The starting design was a 94-residue helical minibinder modelled against the transcription elongation factor GreA.

Target sequence: MVSAVSCPGVTMTRMETPRNAARLTPITSRYDGTIAKSNDSGAQIPMTAVGFQALKAELAELRARRPALVEEVAAARSQGDLSENFAYHDARQHLGMLDGRIQTIEATLARAQVVEERDTKDVARIGSTVVVKDEFGESTYQLVGPTEGNMARGLISTASPLGGALLDRRAGDTVTFPSPGGERKATVVSIS

Starting binder sequence: MSEYEYSPEARRLLARIMGEESLSNEEFVDAANFIFENYGSEEVRRRMRRVLRQLSPEEREELIEGLWDVVRDFEIRLWTKRDIETLFEKVLAE

In silico complex, binder last:
């Protein structure tokens, strides 16, 4: 999450950023035979260095937890009649979910293109913190890659209407972007 | 730790859009964020439309309220309740 000034106590360092990335990729691809499945093999996914490292950290954590879950399944299996063994079924489900998340993160990392931080701060790029102003006031966002968006944490992806419109803009620029209620405008106040 | 709770019905309905059996409260927030970030994709809108067409008006309203609860809980200033309603209307009209 962005600075404590922007999102104080609510941030709680939500460790669900990797979950958000996993949901973007597999849910869309799995169910529709989508563009990602049919056309984008090998396409790279730009992301921040922080986001890349967060995914790597989650993958390592999940892999470290896996042996304990495997033991839990084995222990539950040895405890009694499997047809009535609620603990065994529950443990198997947890292991399956963990393995699914591991596979999703691995696929995302294999396609990841980490965007290098630059020392120029006059143009909005992935990694930039952008303050925008519209008719409802000022808001602070960090511009992130298409798999990293999380509006609850102030992260706006280049795949979103506003995030895409902000890319390559400078302070003072006014952008327009679609919203369900119509075209909206926002003015870039600062970039850092 | 998630301190917010969301309607079990709203969570079930959004799970259907996401292709999951169920969503925890935290997963509901993640799924709502996914919709807010990606509704511009035709693929996402087709997925939404397929499910929304199967819902009663009461179910649609329950889902709208759940998404609006996320907007309020996390102060997502980019979205109003009317934006959510309009999104559903546009998706259904496509």

The binder sat mainly on two loops of the target. Asn33, Phe36 and Glu37 of its second helix, along with Phe74, Ile76 and Leu78, gathered around the loop carrying GreA Met151 and Ala152. Its loop residues Tyr39 and Trp79 joined one face of the fifth helix around GreA Pro180. All structures and effects described here came from computational prediction, and none was confirmed by experiment.

Each variant was compared with the baseline, the best design up to that point.

## Variant 1: R47I

R47I, in the binder's third helix, was predicted to be neutral. Arg47 had no consistent partner on the target, and isoleucine only grazed GreA Pro26. The binder shifted and its Glu43 left target Thr34, at no apparent cost. The starting design remained the baseline.

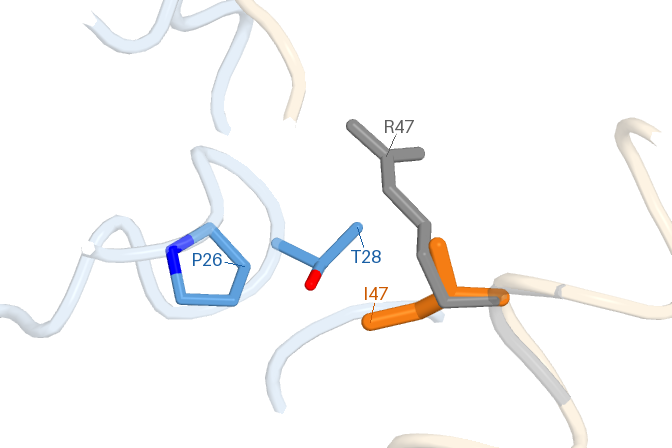
R47I near GreA Pro26 and Thr28, with the old binder overlaid on the new pose, the old side chain in gray, the new one in orange and target residues in blue. These views use one predicted model apiece and draw its polar contacts as dashes; the text counts only contacts that most of the models share.

## Variant 2: R77P

The loop substitution R77P was predicted to diminish binding. Arg77 had hydrogen-bonded to the backbone of GreA Phe136, whereas proline lay against target Tyr141. The binder moved and made new contacts elsewhere, but its Phe36 and Leu78 both lost GreA Met151, and Leu78 also lost Tyr141. Proline restricts the backbone and cannot donate a hydrogen bond, so it may have both removed a tether and displaced the neighboring leucine. Arginine was retained.

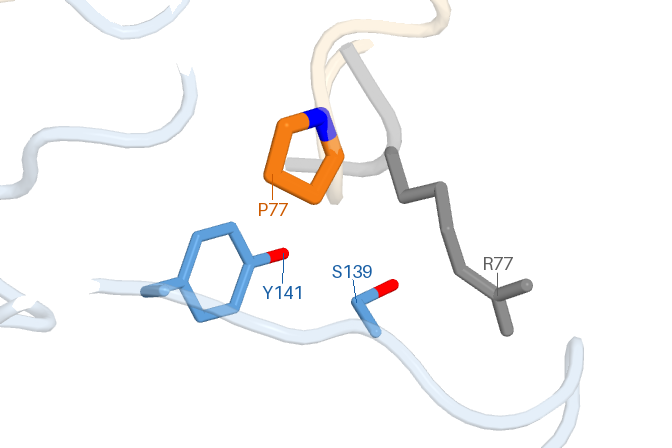
R77P beside GreA Ser139 and Tyr141, with the old binder overlaid on the new pose.

## Variant 3: R47A

Shortening the side chain with R47A left predicted binding essentially unchanged. Neither residue held a steady contact with the target. As the pose adjusted, binder Thr80 met GreA Phe136 and binder Glu43 left Thr34. Together with the isoleucine result, this suggested that position 47 needed neither charge nor length in this design. The baseline stood.

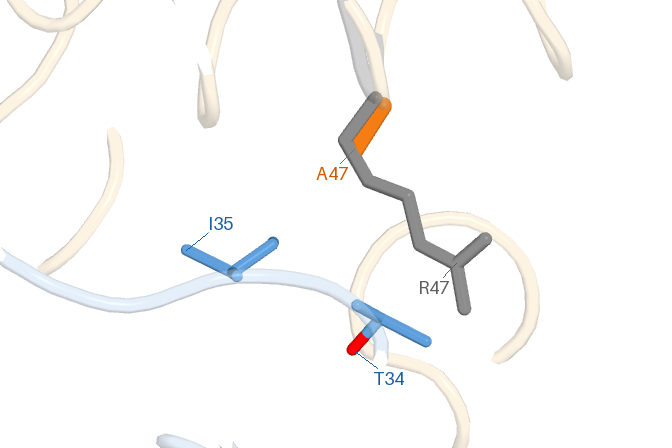
R47A near GreA Thr34 and Ile35, with the old binder superimposed on the new pose.

## Variant 4: L78W

L78W, in a binder loop, was predicted to be neutral. Leucine had nestled against GreA Tyr141, Met151 and Leu162, with a backbone hydrogen bond to Arg184. In a shifted pose, tryptophan kept all of these, reached target Val132, Asp134, Phe177 and Ala186, and hydrogen-bonded to Tyr141. This largely hydrophobic patch evidently had room for a bigger side chain, though the contacts did not explain why filling it brought no gain. Leucine stayed.

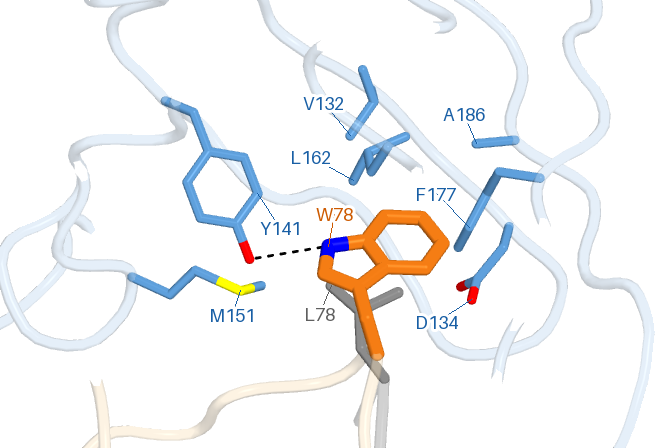
L78W among GreA Val132, Asp134, Tyr141, Met151, Leu162, Phe177 and Ala186.

## Variant 5: E43A

In the third helix, E43A had little predicted effect and was not kept. Alanine gave up the glutamate's contact with GreA Thr34. The binder repositioned, forming a hydrogen bond from its Met18 backbone to target Tyr31 and resting its Phe34 on Thr28. Either the lost contact mattered little or the new ones compensated.

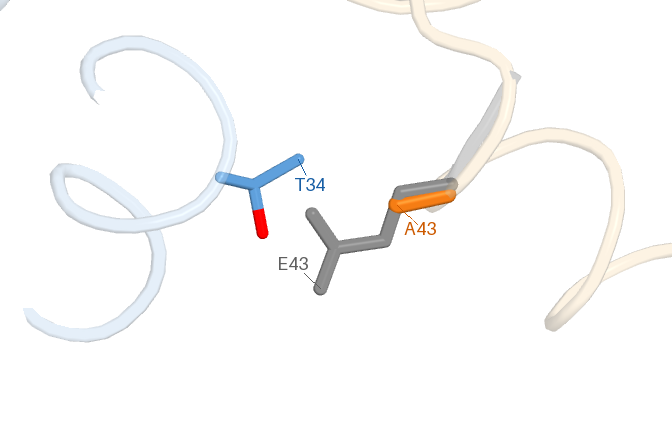
E43A and GreA Thr34, with the old binder overlaid on the new pose.

## Variant 6: E26Q

Removing a charge from the second helix with E26Q was predicted to be neutral. Glutamate had only brushed GreA Met15, Glu16 and Arg19, and glutamine was similarly marginal beside Arg153, as befits a peripheral position. The altered pose added a salt bridge between binder Glu75 and target Arg19, but the baseline did not change.

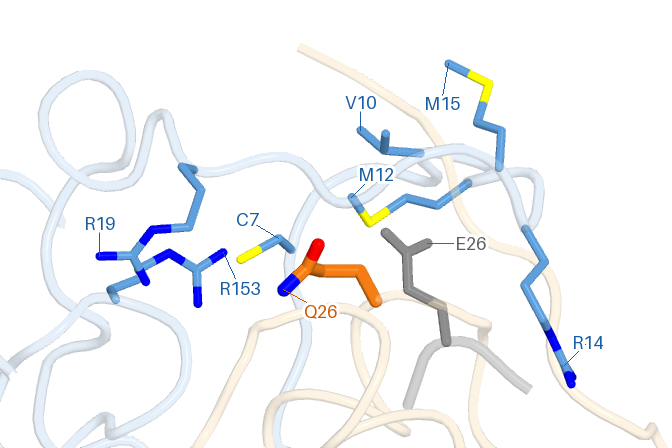
E26Q with GreA residues including Met15, Arg19 and Arg153.

## Variant 7: F74L

F74L, in the fourth helix, was predicted to be deleterious and was set aside. Phe74 had rested on GreA Ala152. The variant could not be placed reliably on the target, so the leucine's contacts were unknown. A broad ring may cover the small alanine and its adjoining backbone better than a shorter, branched side chain can.

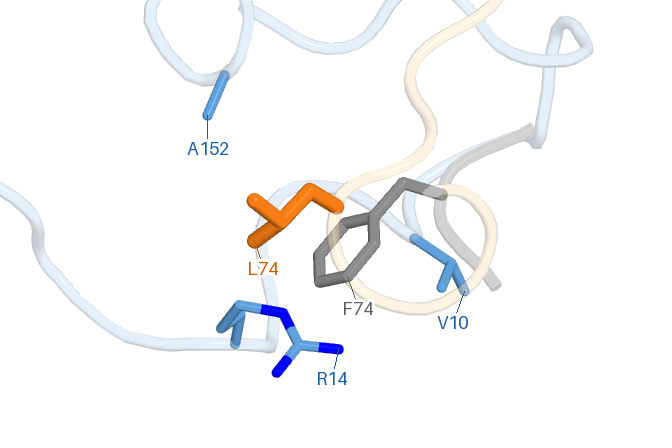
F74L with GreA Val10, Arg14 and Ala152.

## Variant 8: Y39L

The loop substitution Y39L was predicted to diminish binding sharply. Tyr39 had lain against GreA Pro161 and Pro180 and hydrogen-bonded to the backbone of Pro178. No dependable arrangement emerged with leucine, which offers neither an aromatic face nor a hydroxyl group. Because aromatic rings associate favorably with prolines, loss of the ring was a plausible cause. The baseline kept its tyrosine.

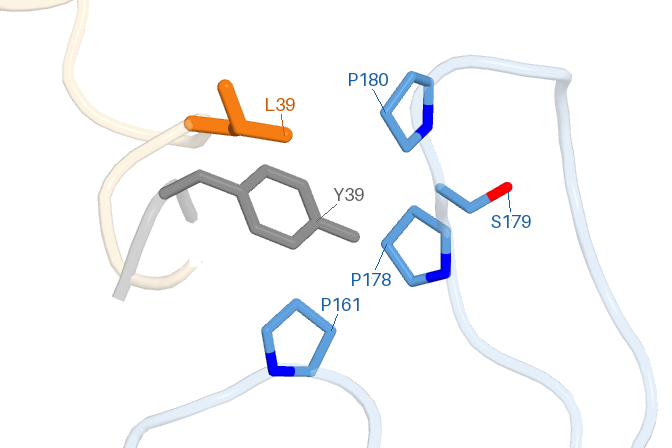
Y39L with GreA Pro161, Pro178, Ser179 and Pro180.

## Variant 9: E27W

E27W, in the second helix, was predicted neither to boost nor to diminish binding. Glutamate had lacked a stable contact, while tryptophan lay against GreA Arg30, Met97 and Arg101. The binder moved, and its Glu43 lost target Thr34. These long, flexible target side chains may have offered the ring too loose a seat to help, and the substitution was dropped.

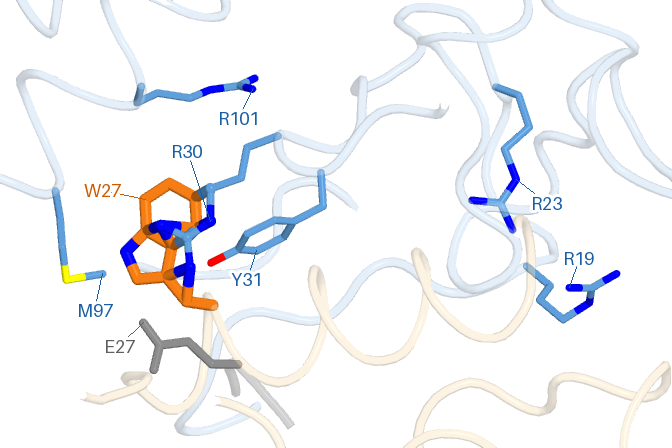
E27W with GreA residues including Arg30, Met97 and Arg101.

## Variant 10: Y39W

The loop substitution Y39W was predicted to boost binding. Tryptophan gave up the tyrosine's hydrogen bond to the GreA Pro178 backbone but spread across Pro161, Pro178, Ser179 and Pro180. The pose shifted, separating binder Glu43 from target Thr34. The order of tryptophan, tyrosine and leucine suggested that this proline-rich surface rewarded aromatic area more than that hydrogen bond. Y39W became the baseline.

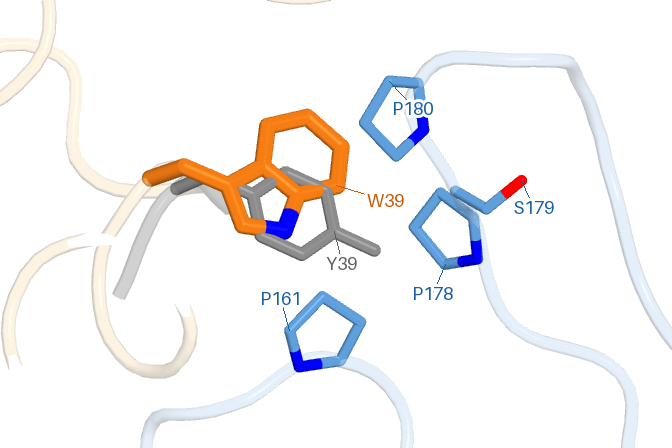
Y39W with GreA Pro161, Pro178, Ser179 and Pro180.

## Variant 11: E20D

On the new baseline, E20D was predicted to be neutral. This loop glutamate had formed a salt bridge with GreA Arg30, and the shorter aspartate instead hydrogen-bonded to Tyr31 as the binder shifted. One polar contact apparently served about as well as the other, and Glu20 was retained.

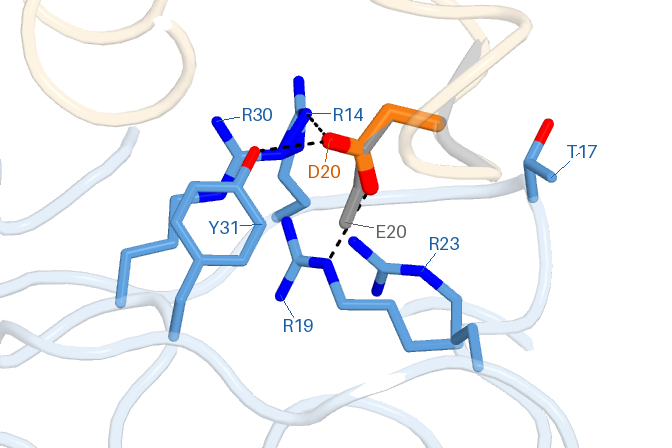
E20D near GreA residues including Arg30 and Tyr31, with the old binder overlaid on the new pose.

## Variant 12: W79I

A deleterious effect was predicted for the loop substitution W79I. Tryptophan had leaned on GreA Pro180, whereas isoleucine contacted Met151. In the changed pose, binder Asp83 gained a hydrogen bond to the target Gly181 backbone, but binder Glu37 lost its bond to the Ser157 backbone and binder Trp39 came away from Pro161. The large ring therefore seemed to help seat other parts of the interface, and it was kept.

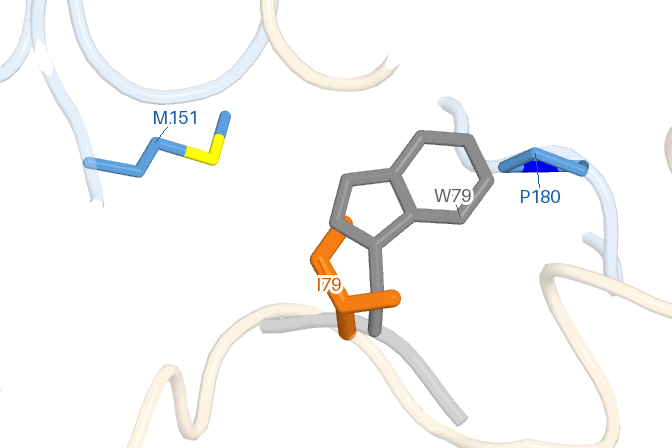
W79I with GreA Met151 and Pro180.

## Variant 13: G40L

G40L, next to Trp39 in the binder loop, was predicted to be beneficial. Glycine had made no lasting contact, while leucine settled against GreA Pro161 and Pro178 without moving the binder. It probably extended the nonpolar cover over prolines that Trp39 already touched. Y39W+G40L became the baseline.

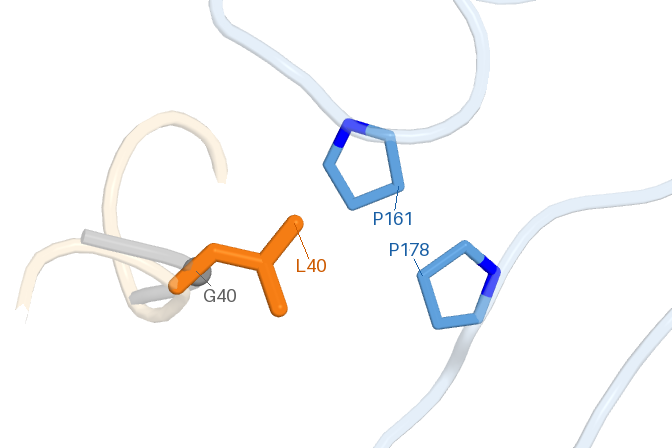
G40L with GreA Pro161 and Pro178.

## Variant 14: L78F

L78F was predicted to make little difference. In this baseline, Leu78 contacted GreA Tyr141, Met151, Leu162 and Phe177. Phenylalanine added Val132, Asp134, Ala186 and a backbone hydrogen bond to Arg184, but both it and binder Phe36 lost Met151. Elsewhere, binder Arg77 and Lys90 met target Ser139 and Pro180, respectively. Since neither aromatic replacement helped, leucine may already have supplied enough hydrophobic surface, and it remained.

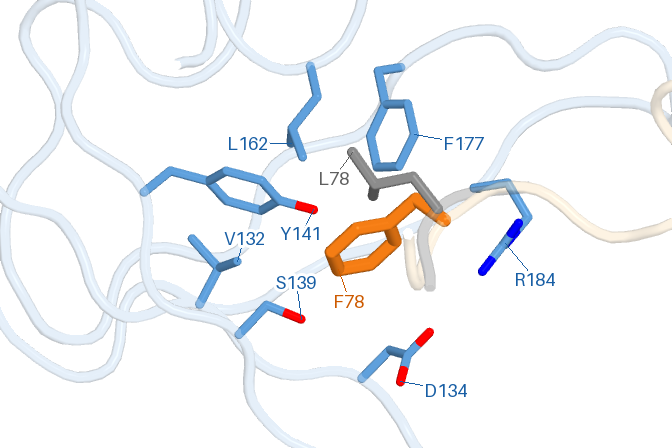
L78F among GreA Val132, Asp134, Ser139, Tyr141, Leu162, Phe177 and Arg184.

## Variant 15: E43D

The third-helix substitution E43D was predicted to be neutral and was not adopted. Glu43 now only skimmed GreA Thr34 and Ile35. Aspartate sat more closely on Thr34, while binder Arg47 lost its contact with Ile35. As with alanine at this position, touching Thr34 seemed to count for little.

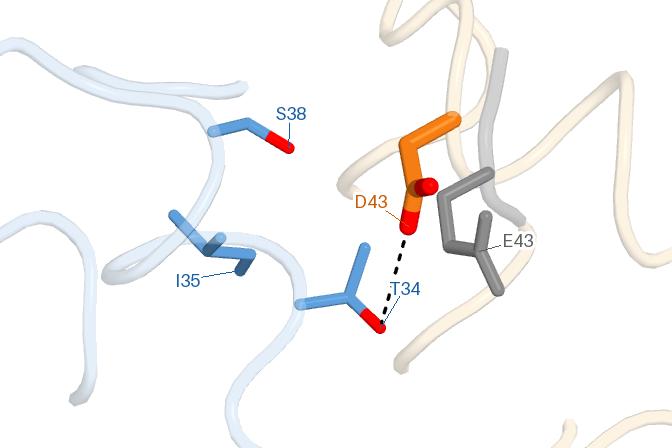
E43D with GreA Thr34, Ile35 and Ser38.

## The resulting design

The best design was Y39W+G40L, which was predicted to bind far better than the starting design and had a confidently modelled interface.

Final binder sequence: MSEYEYSPEARRLLARIMGEESLSNEEFVDAANFIFENWLSEEVRRRMRRVLRQLSPEEREELIEGLWDVVRDFEIRLWTKRDIETLFEKVLAE

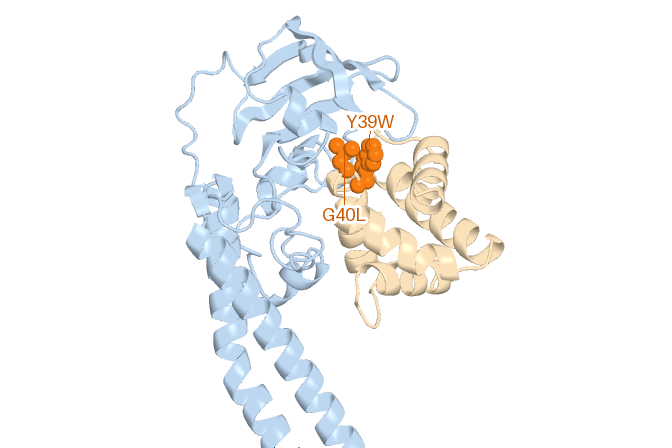
The whole final complex, with GreA in pale blue, the binder in pale orange and the Y39W+G40L side chains as orange spheres.

The predictions favored a binder that covered the GreA surface formed by Pro161, Pro178 and Pro180. This called for a large aromatic residue at binder position 39, a nonpolar side chain such as leucine at 40, and tryptophan in preference to isoleucine at 79. Around GreA Met151 and Ala152, they favored phenylalanine over leucine at binder position 74, while position 78 accepted leucine, phenylalanine or tryptophan about equally. Binder Asn33 and Glu37 supplied hydrogen bonds in this region, although neither was varied.

The changes to avoid were aliphatic replacements for the rings at binder positions 39, 74 and 79, and proline at 77. Substitutions at positions 20, 26, 27, 43 and 47 made little predicted difference, even when they added contacts. Extra side-chain surface was predicted to help only where it lay on the target's prolines.